# Substitutions in a minibinder against an HK97 gp10 family phage protein

The target was an HK97 gp10 family phage protein from Bacillales.

Target sequence: MSTEIDYSGLDRQFLELAARTKSGGKKAAKAGAQIVADKLKENTPYDPDTEKHLIDDVEISRVNDLGEYQVHFGKDTAWRSKFVNDGTINQPAQHFAEKTEAEARGEVTEEMQKVIEKELNGL

Starting binder sequence: MPLPFYFDLLFVFPPGPDDPDDPDDYDGYDPFQPHVDFSFDADPDAARRARERRIRRFRRRGFRVRAYRFVYVLD

Predicted complex (target, then binder):
């Protein structure tokens, strides 16, 4: 219930902060996804014997409008990524996904913090 | 007035091949591929519950999940 206090002004400020927070968070999540994608390209083995290469097929997909992103291989190469990463009886495991996670973790954290600070610095 | 941001980083790895020579297990697009999910949720309890549901869903399908939560607090 409103009295003589201007609740509309307080509500408006809160809503603007919430909107900026959500927008900044989504941008940070996408920036983090981009770092993972770049690192995955760096760590993914190149196989000259294939027509389609894993390193050329790294994609970022938007899962929803709430800031969820996926870094993955596209339709043409995804089936090979499991064999390359985990190995087969005839092929040693490369574990490039695990390497990517380990190497990207710090960069992702730093980049997301930087993006959040930039997007909310004008508050 | 601190404002926490929660980011979930999920590395989801498919199960290892039990029979690497069986192409029917790998039909040209494998949703079990190595991938990373990010999520953002300003509501920490809702974020935690959503993360737990995603992890359980992947694990029921045989995925290995390595999950990291990043928290950034804006002062």
């Amino acid at each position: 219930m409103s009295t003589e206090i201007d609740y509309s002004g307080l509500d408006r400020q809160f809503l603007e902060l919430a909107a900026r927070t959500k927008s900044g968070g989504k941008k940070a999540a996408k920036a983090g996804a981009q770092i993972v994608a770049d690192k995955l390209k760096e760590n993914t083995p190149y196989d000259p014997d294939t027509e389609k290469h894993l390193i050329d097929d790294v994609e970022i997909s938007r899962v929803n409008d709430l800031g969820e992103y996926q870094v993955h291989f596209g339709k043409d190469t995804a089936w090979r990524s499991k064999f390359v990463n985990d190995g087969t009886i005839n092929q040693p495991a490369q574990h490039f996904a695990e390497k990517t996670e380990a190497e990207a973790r710090g960069e992702v954290t730093e980049e997301m913090q930087k993006v959040i600070e930039k997007e909310l610095n004008g508050l | 007035m601190p404002l926490p941001f929660y980011f979930d980083l999920l590395f989801v790895f498919p199960p290892g091949p039990d029979d690497p020579d069986d192409p029917d297990d790998y039909d040209g697009y494998d949703p079990f591929q190595p991938h990373v999910d990010f999520s953002f949720d300003a509501d920490p309890d809702a974020a935690r519950r959503a993360r737990e549901r995603r992890i359980r869903r992947f694990r029921r399908r045989g995925f290995r999940v390595r999950a990291y939560r990043f928290v950034y607090v804006l002062d």

All structures and changes in binding described here were predicted by computation, and none was measured.

## Round 1: F40L+F70L

The binder with F40L+F70L was predicted to bind less avidly than the parent sequence, meaning the best design so far. In the binder's second strand, F40 had rested against target T21, K22 and G25, while F70 in the third strand had grazed target R105, T109 and M112. The variant could not be placed reliably on the target. Leucine may have covered these helical surfaces less well, but neither substitution was tested alone.

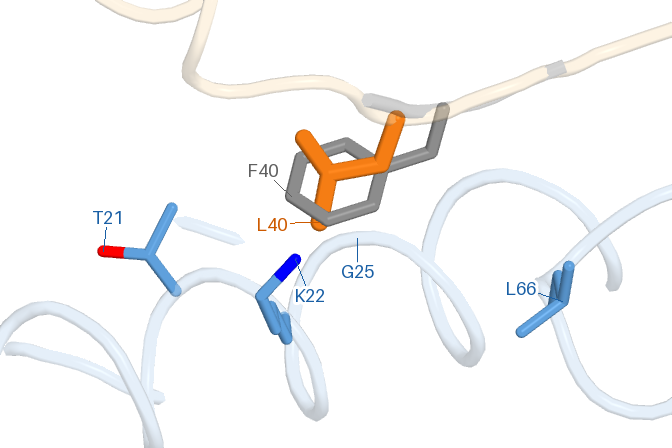
F40L beside target T21, K22, G25 and L66, with the old side chain gray, the new one orange and target residues blue. Here and below, any dashes link polar atoms that lie close in one sampled model; the description keeps to bonds found in a majority of the models.

## Round 2: Y68R

For binding to the target, Y68R was computed to be detrimental. In the parent sequence, Y68 on the third strand lay against target E101 and R105 and hydrogen-bonded to both. No dependable complex emerged with arginine. Although it could in principle pair with E101, it removed the aromatic ring and may have brought a positive charge too near R105.

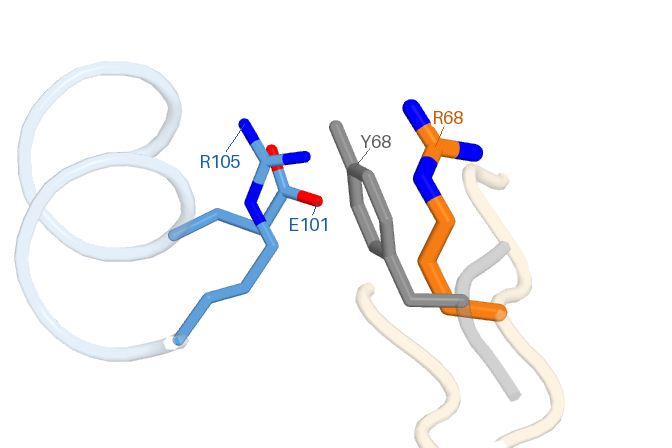
Y68R with target E101 and R105.

## Round 3: F38R

The F38R variant's predicted affinity sank below that of the parent sequence. Binder F38, on the second strand, had nestled among target A29, G32, A33, V36, V108 and M112, with its backbone hydrogen-bonded to that of target Y69. The variant's position was uncertain, but burying a charge among these nonpolar residues would probably be costly.

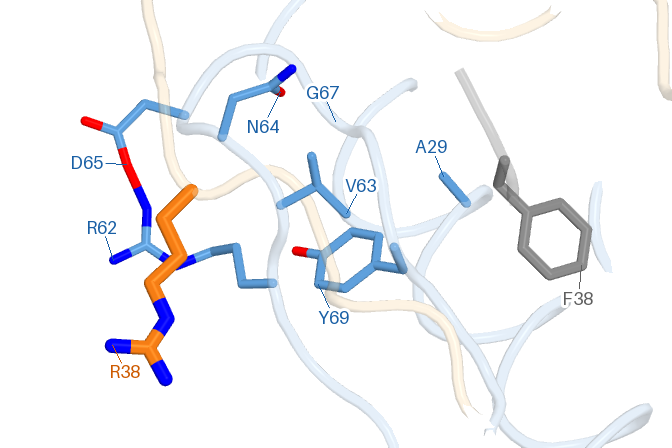
F38R laid onto the earlier design's pose, with target residues including A29, G67 and Y69.

## Round 4: F5L

With F5L, recognition of the target was expected to continue essentially unaltered, and the parent sequence was kept. On the binder's first strand, F5 had touched target T21, I116 and L120, whereas leucine reached only T21. The hydrogen bond from binder Y72 to target E117 also disappeared. These losses apparently cost little.

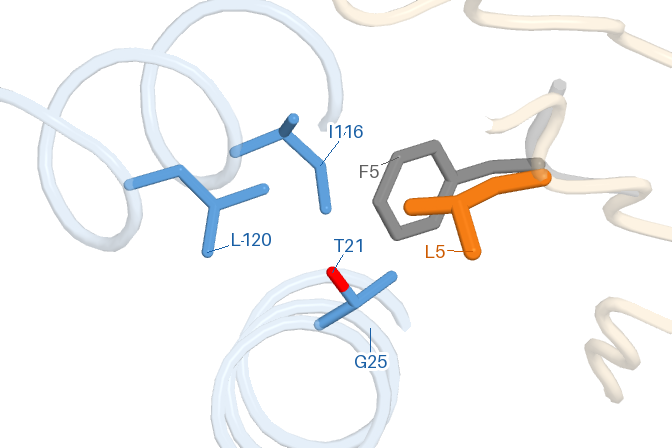
F5L with target T21, G25, I116 and L120.

## Round 5: Q33E

In the Q33E variant, modelled recognition was poorer than in the parent sequence. From a binder loop, Q33 had contacted target H72, F73 and A78, hydrogen-bonding to H72 and the backbone of F73. The variant had no trustworthy placement. Glutamate has nearly glutamine's shape, which suggested that the added charge or the missing hydrogen-bond donor was responsible.

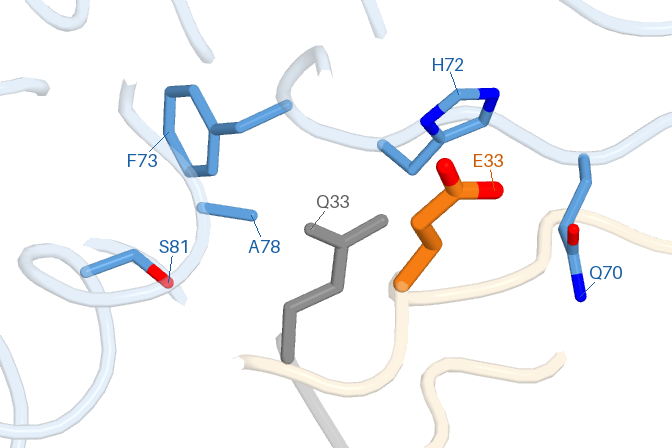
Q33E laid onto the earlier design's pose, with target Q70, H72, F73, A78 and S81.

## Round 6: Q33D+Y68P

Introducing Q33D+Y68P was predicted to weaken binding. It replaced both the glutamine bonded to target H72 and F73 and the tyrosine bonded to target E101 and R105, and the new contacts could not be established. Aspartate is short and charged, while proline lacks the backbone NH used in strand pairing, so either could have contributed.

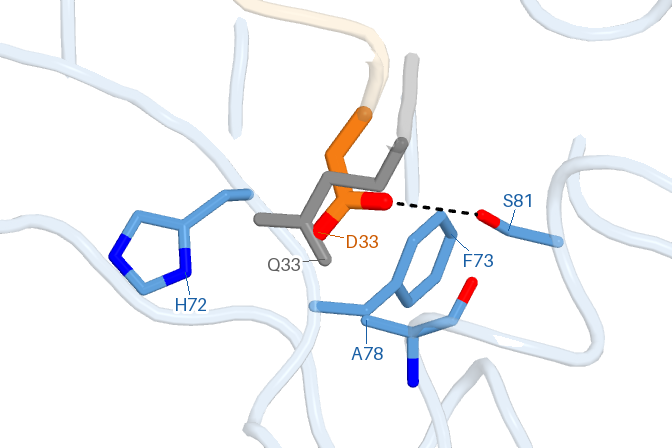
Q33D with target H72, F73, A78 and S81.

## Round 7: Q33R

The binder with Q33R was expected to bind less avidly than the parent sequence. Glutamine's fit against target H72, F73 and A78 gave way to an uncertain arrangement. Since both charges had now fared poorly here, the site seemed to prefer a neutral amide of moderate length.

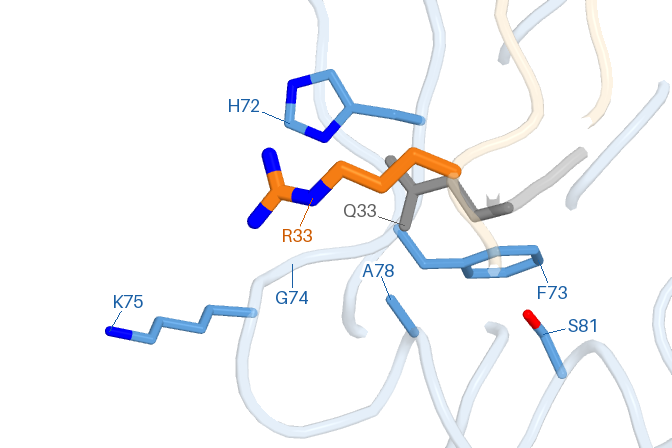
Q33R with target H72, F73, G74, K75, A78 and S81.

## Round 8: F11E+L74I

For predicted binding, F11E+L74I was detrimental. Binder F11, on the first strand, had leaned on target E101, and binder L74, on the third, had met target L120. The variant did not settle into a reliable complex. Repulsion between the new glutamate and E101 was plausible, although the isoleucine could not be excluded as a cause.

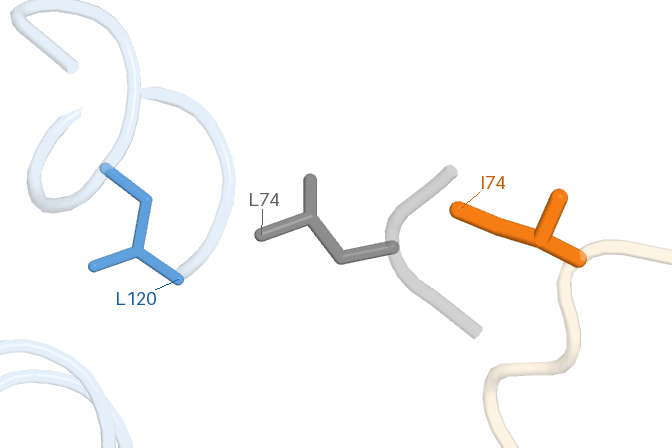
L74I laid onto the earlier design's pose, with target L120.

## Round 9: F13Y

The F13Y variant's predicted affinity rose far above that of the parent sequence. On the binder's first strand, F13 had rested against target A97 and E98. Tyrosine preserved those contacts and added hydrogen bonds to target E101 and the backbone of A97. Elsewhere, binder R66 gained packing against E101, while binder H35 lost its hydrogen bond to target Q70.

Tyrosine differs from phenylalanine only by a hydroxyl, so the gain probably came from reaching nearby polar partners without giving up the ring's fit. This variant became the parent sequence.

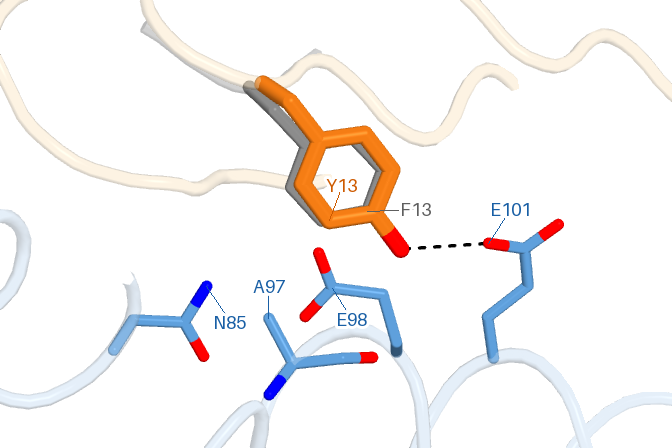
F13Y with target N85, A97, E98 and E101.

## Round 10: F38L+A42L

With F38L+A42L, recognition of the target was predicted to improve. In the parent sequence, F38 now touched target G32, A33 and V108. Leucine instead met A29, G32, A33 and M112, keeping the backbone bond to target Y69. In a binder loop, A42 had lacked a steady partner, whereas L42 reached target T21. Binder F40 also gained contact with target G67, and binder F70 lost contact with M112.

A better fit at position 38, added nonpolar surface at 42, or both could have explained the gain. The pair was carried forward with F13Y as the new parent sequence.

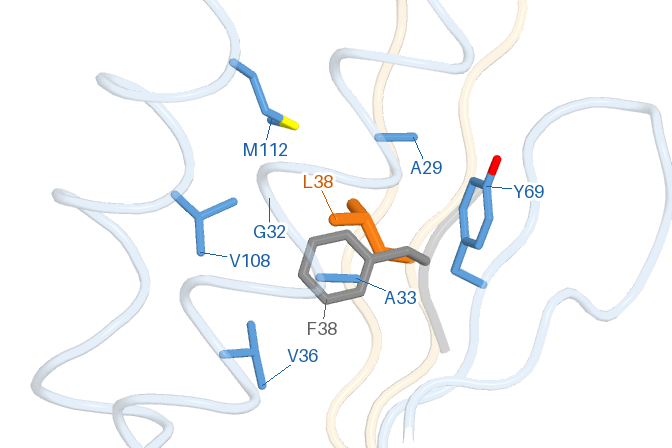
F38L with target A29, G32, A33, V36, Y69, V108 and M112.

## Round 11: L38W+F40Q

In the L38W+F40Q variant, computed recognition was poorer than in the parent sequence. The binder shifted, and position 38 left its nonpolar site and its backbone pairing with target Y69. Tryptophan lay instead against target K22, G25 and G67, former partners of binder F40, and hydrogen-bonded to the backbone of target L66. Binder Q40 only brushed target T21.

Binder P31 and F32 gained contacts, but Q33 lost its packing against target H72 and A78. Tryptophan may have been too large for the original site, though its effect was not separated from that of F40Q.

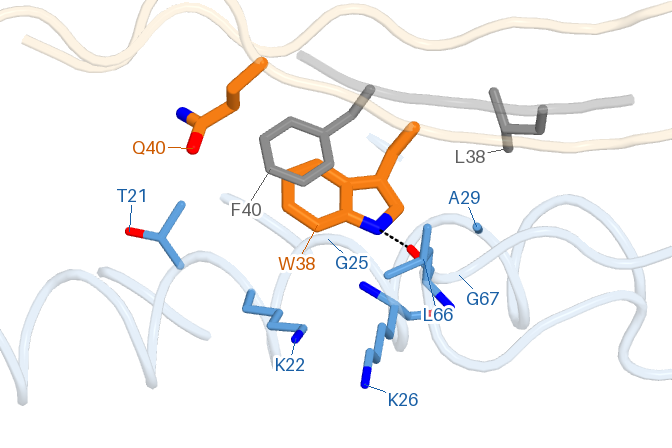
L38W+F40Q, with the old binder laid onto the new pose, near target T21, K22, G25, L66 and G67.

## Round 12: A50R

Introducing A50R left predicted binding about the same, so it was not retained. In the binder's helix, A50 had made no lasting target contact, and arginine only skimmed target E68. Binder Y29 gained a hydrogen bond to target Q70, while binder F40 lost target G67. Such a glancing approach between opposite charges probably offered little.

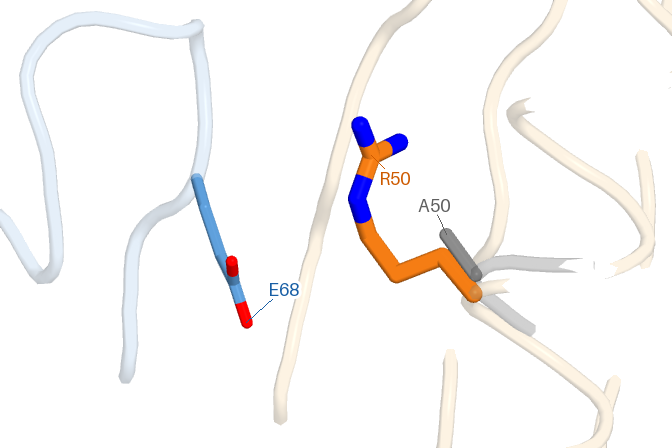
A50R with target E68.

## Round 13: F5E+Y68R

The binder with F5E+Y68R was predicted to bind far less avidly than the parent sequence. Binder F5 had covered target T21, G25, I116 and L120, and binder Y68 had engaged target E101 and R105. No convincing bound arrangement remained. Y68R had already been unfavorable alone, and a carboxylate facing a largely nonpolar patch may have added to the penalty.

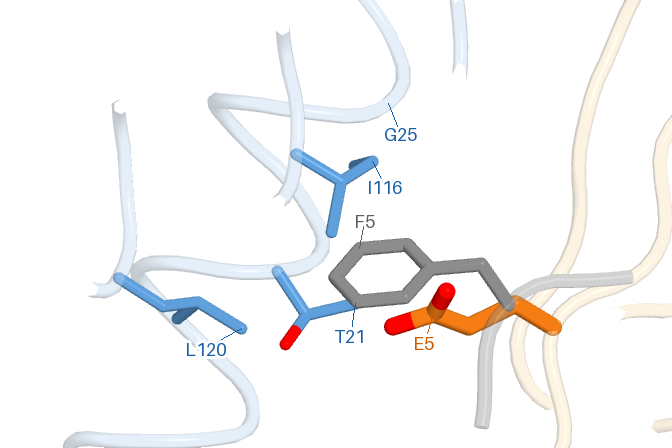
F5E with target T21, G25, I116 and L120.

## Round 14: F32Y

For modelled binding, F32Y was about neutral, and the parent sequence stood. The binder's loop residue F32 had grazed target K82, and tyrosine made similarly faint contact with A78 and K82. Elsewhere, gains at target Q70 and N85 accompanied losses at G67 and I116. Unlike the hydroxyl added at binder position 13, this one found no steady hydrogen-bond partner, which may explain the difference.

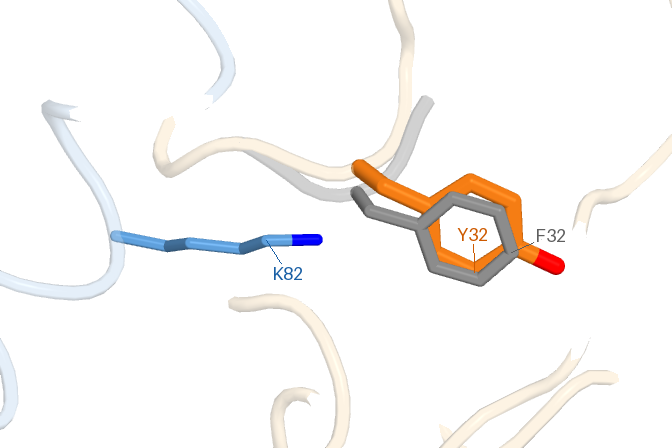
F32Y with target K82.

## Round 15: V36F

The V36F variant's computed affinity fell below that of the parent sequence. The binder's V36, on the second strand, had touched the target's own V36 and paired with the backbone of target V71. Phenylalanine kept both interactions and also reached target L40, A97 and T100. New polar links formed to target S81, K82 and D86.

However, binder H35 lost contact with target H72, and binder D37 lost its packing and hydrogen bond with target Q70. The larger ring may have disturbed its strand neighbors enough to outweigh the gains.

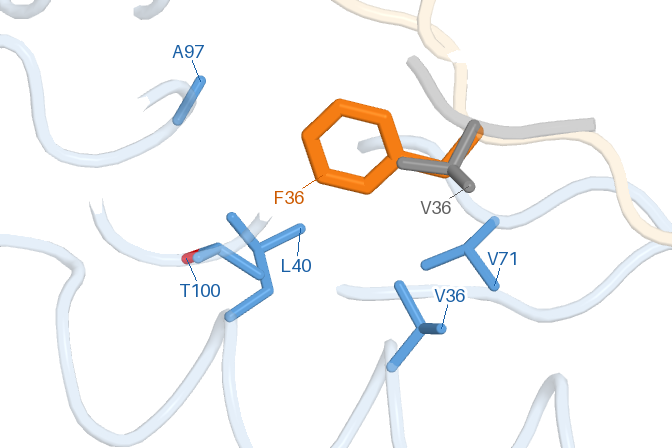
Binder V36F with target V36, L40, V71, A97 and T100.

## Round 16: F5Y+F58Q

With F5Y+F58Q, recognition was expected to deteriorate sharply. Binder Y5 kept phenylalanine's contacts with target T21, I116 and L120 but lost G25. In the binder's helix, F58Q removed a faint contact with target Q70. Binder D37 and F40 lost some packing, while Y68 and F70 gained interactions. These modest changes did not explain so large a decline, and neither substitution was isolated.

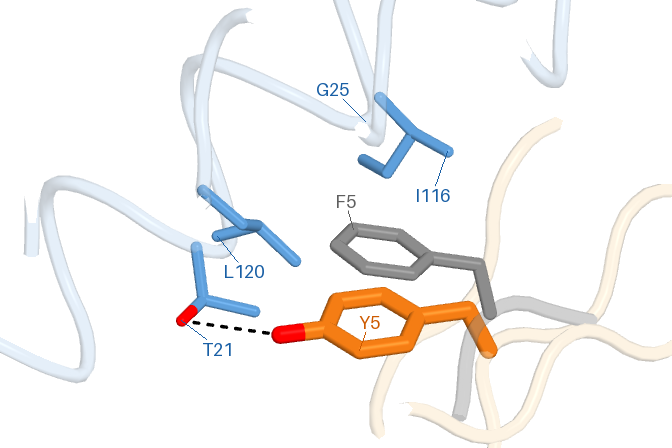
F5Y with target T21, G25, I116 and L120.

## Round 17: F32Y+Y68P

In the F32Y+Y68P variant, predicted recognition was far poorer than in the parent sequence. Binder F32 had only skimmed target K82, whereas Y68 had lain against target E101 and R105 and hydrogen-bonded to E101. The new complex was too uncertain to interpret. Because F32Y alone had been neutral, proline was the likely cause, perhaps by removing those interactions and distorting the third strand.

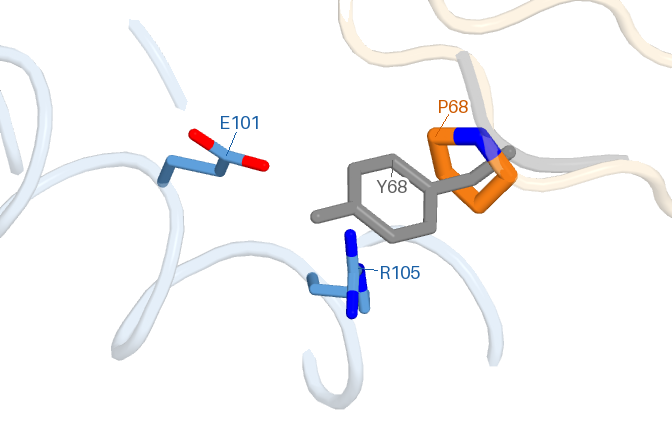
Y68P with target E101 and R105.

## Round 18: D30Y

Introducing D30Y was expected to leave binding about the same, and it was not carried forward. The binder's loop residue D30 had no persistent target partner, and tyrosine just reached target W79 and K82. The ring presumably buried too little surface to matter.

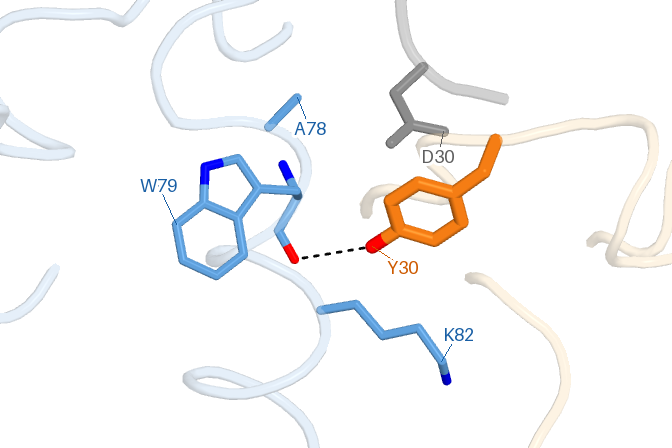
D30Y, with the old binder laid onto the new pose, near target A78, W79 and K82.

## Round 19: F11N

The binder with F11N was predicted to bind far less avidly than the parent sequence. Binder F11 had rested on target E101, and the variant could not be positioned with confidence. Asparagine is uncharged, so loss of the ring's packing or of its support for the strand offered an explanation that would also cover the earlier glutamate at this position.

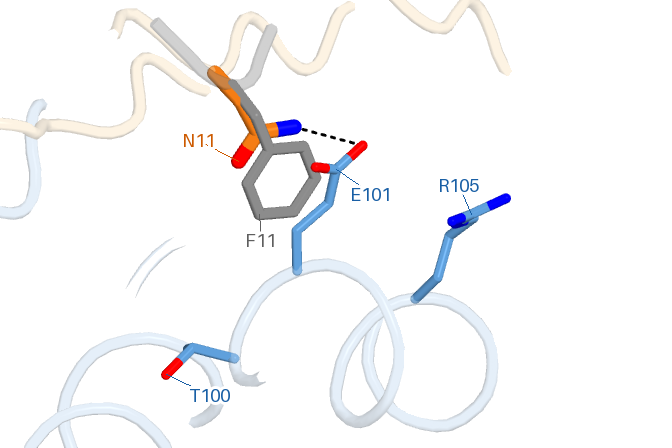
F11N with target T100, E101 and R105.

## The resulting design: F13Y+F38L+A42L

The highest-ranked variant carried F13Y+F38L+A42L. Its interface was modelled with confidence, and its predicted binding was far better than that of the starting sequence.

Final binder sequence: MPLPFYFDLLFVYPPGPDDPDDPDDYDGYDPFQPHVDLSFDLDPDAARRARERRIRRFRRRGFRVRAYRFVYVLD

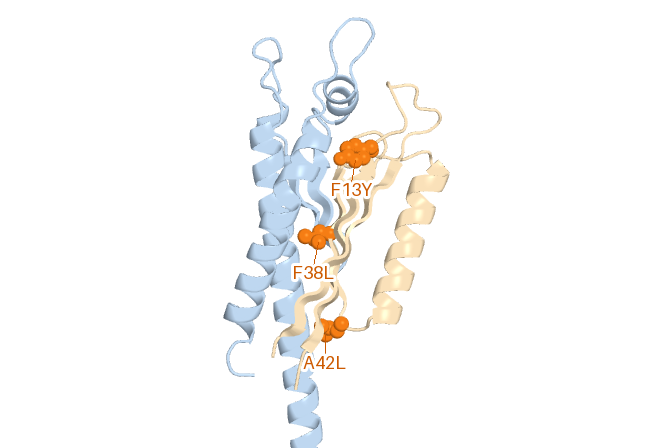
The whole final complex, with the target pale blue, the binder pale orange and the side chains changed by F13Y+F38L+A42L as orange spheres.

## What this target wants from a binder

The predictions favored a binder whose second strand paired, through positions 36 and 38, with the backbone of target V71 and Y69. The preferred side chains there and nearby were nonpolar: valine at 36, phenylalanine at 40, and leucines at 38 and 42, which were tested only together. Binder position 5 accepted phenylalanine or leucine.

Along the target helix bearing A97, E101 and R105, the predictions favored aromatic binder residues: phenylalanine at 11 and hydrogen-bonding tyrosines at 13 and 68, with Y13 giving the clearest single gain. Binder position 33 did best with a neutral glutamine beside target H72 and F73.

The changes to avoid, by these predictions, were a charge at binder position 33, arginine at 38 or 68, proline at 68, a small polar residue at 11, and extra bulk at 36 and possibly 38. Substitutions at the peripheral positions 30, 32 and 50 made little difference to computed binding.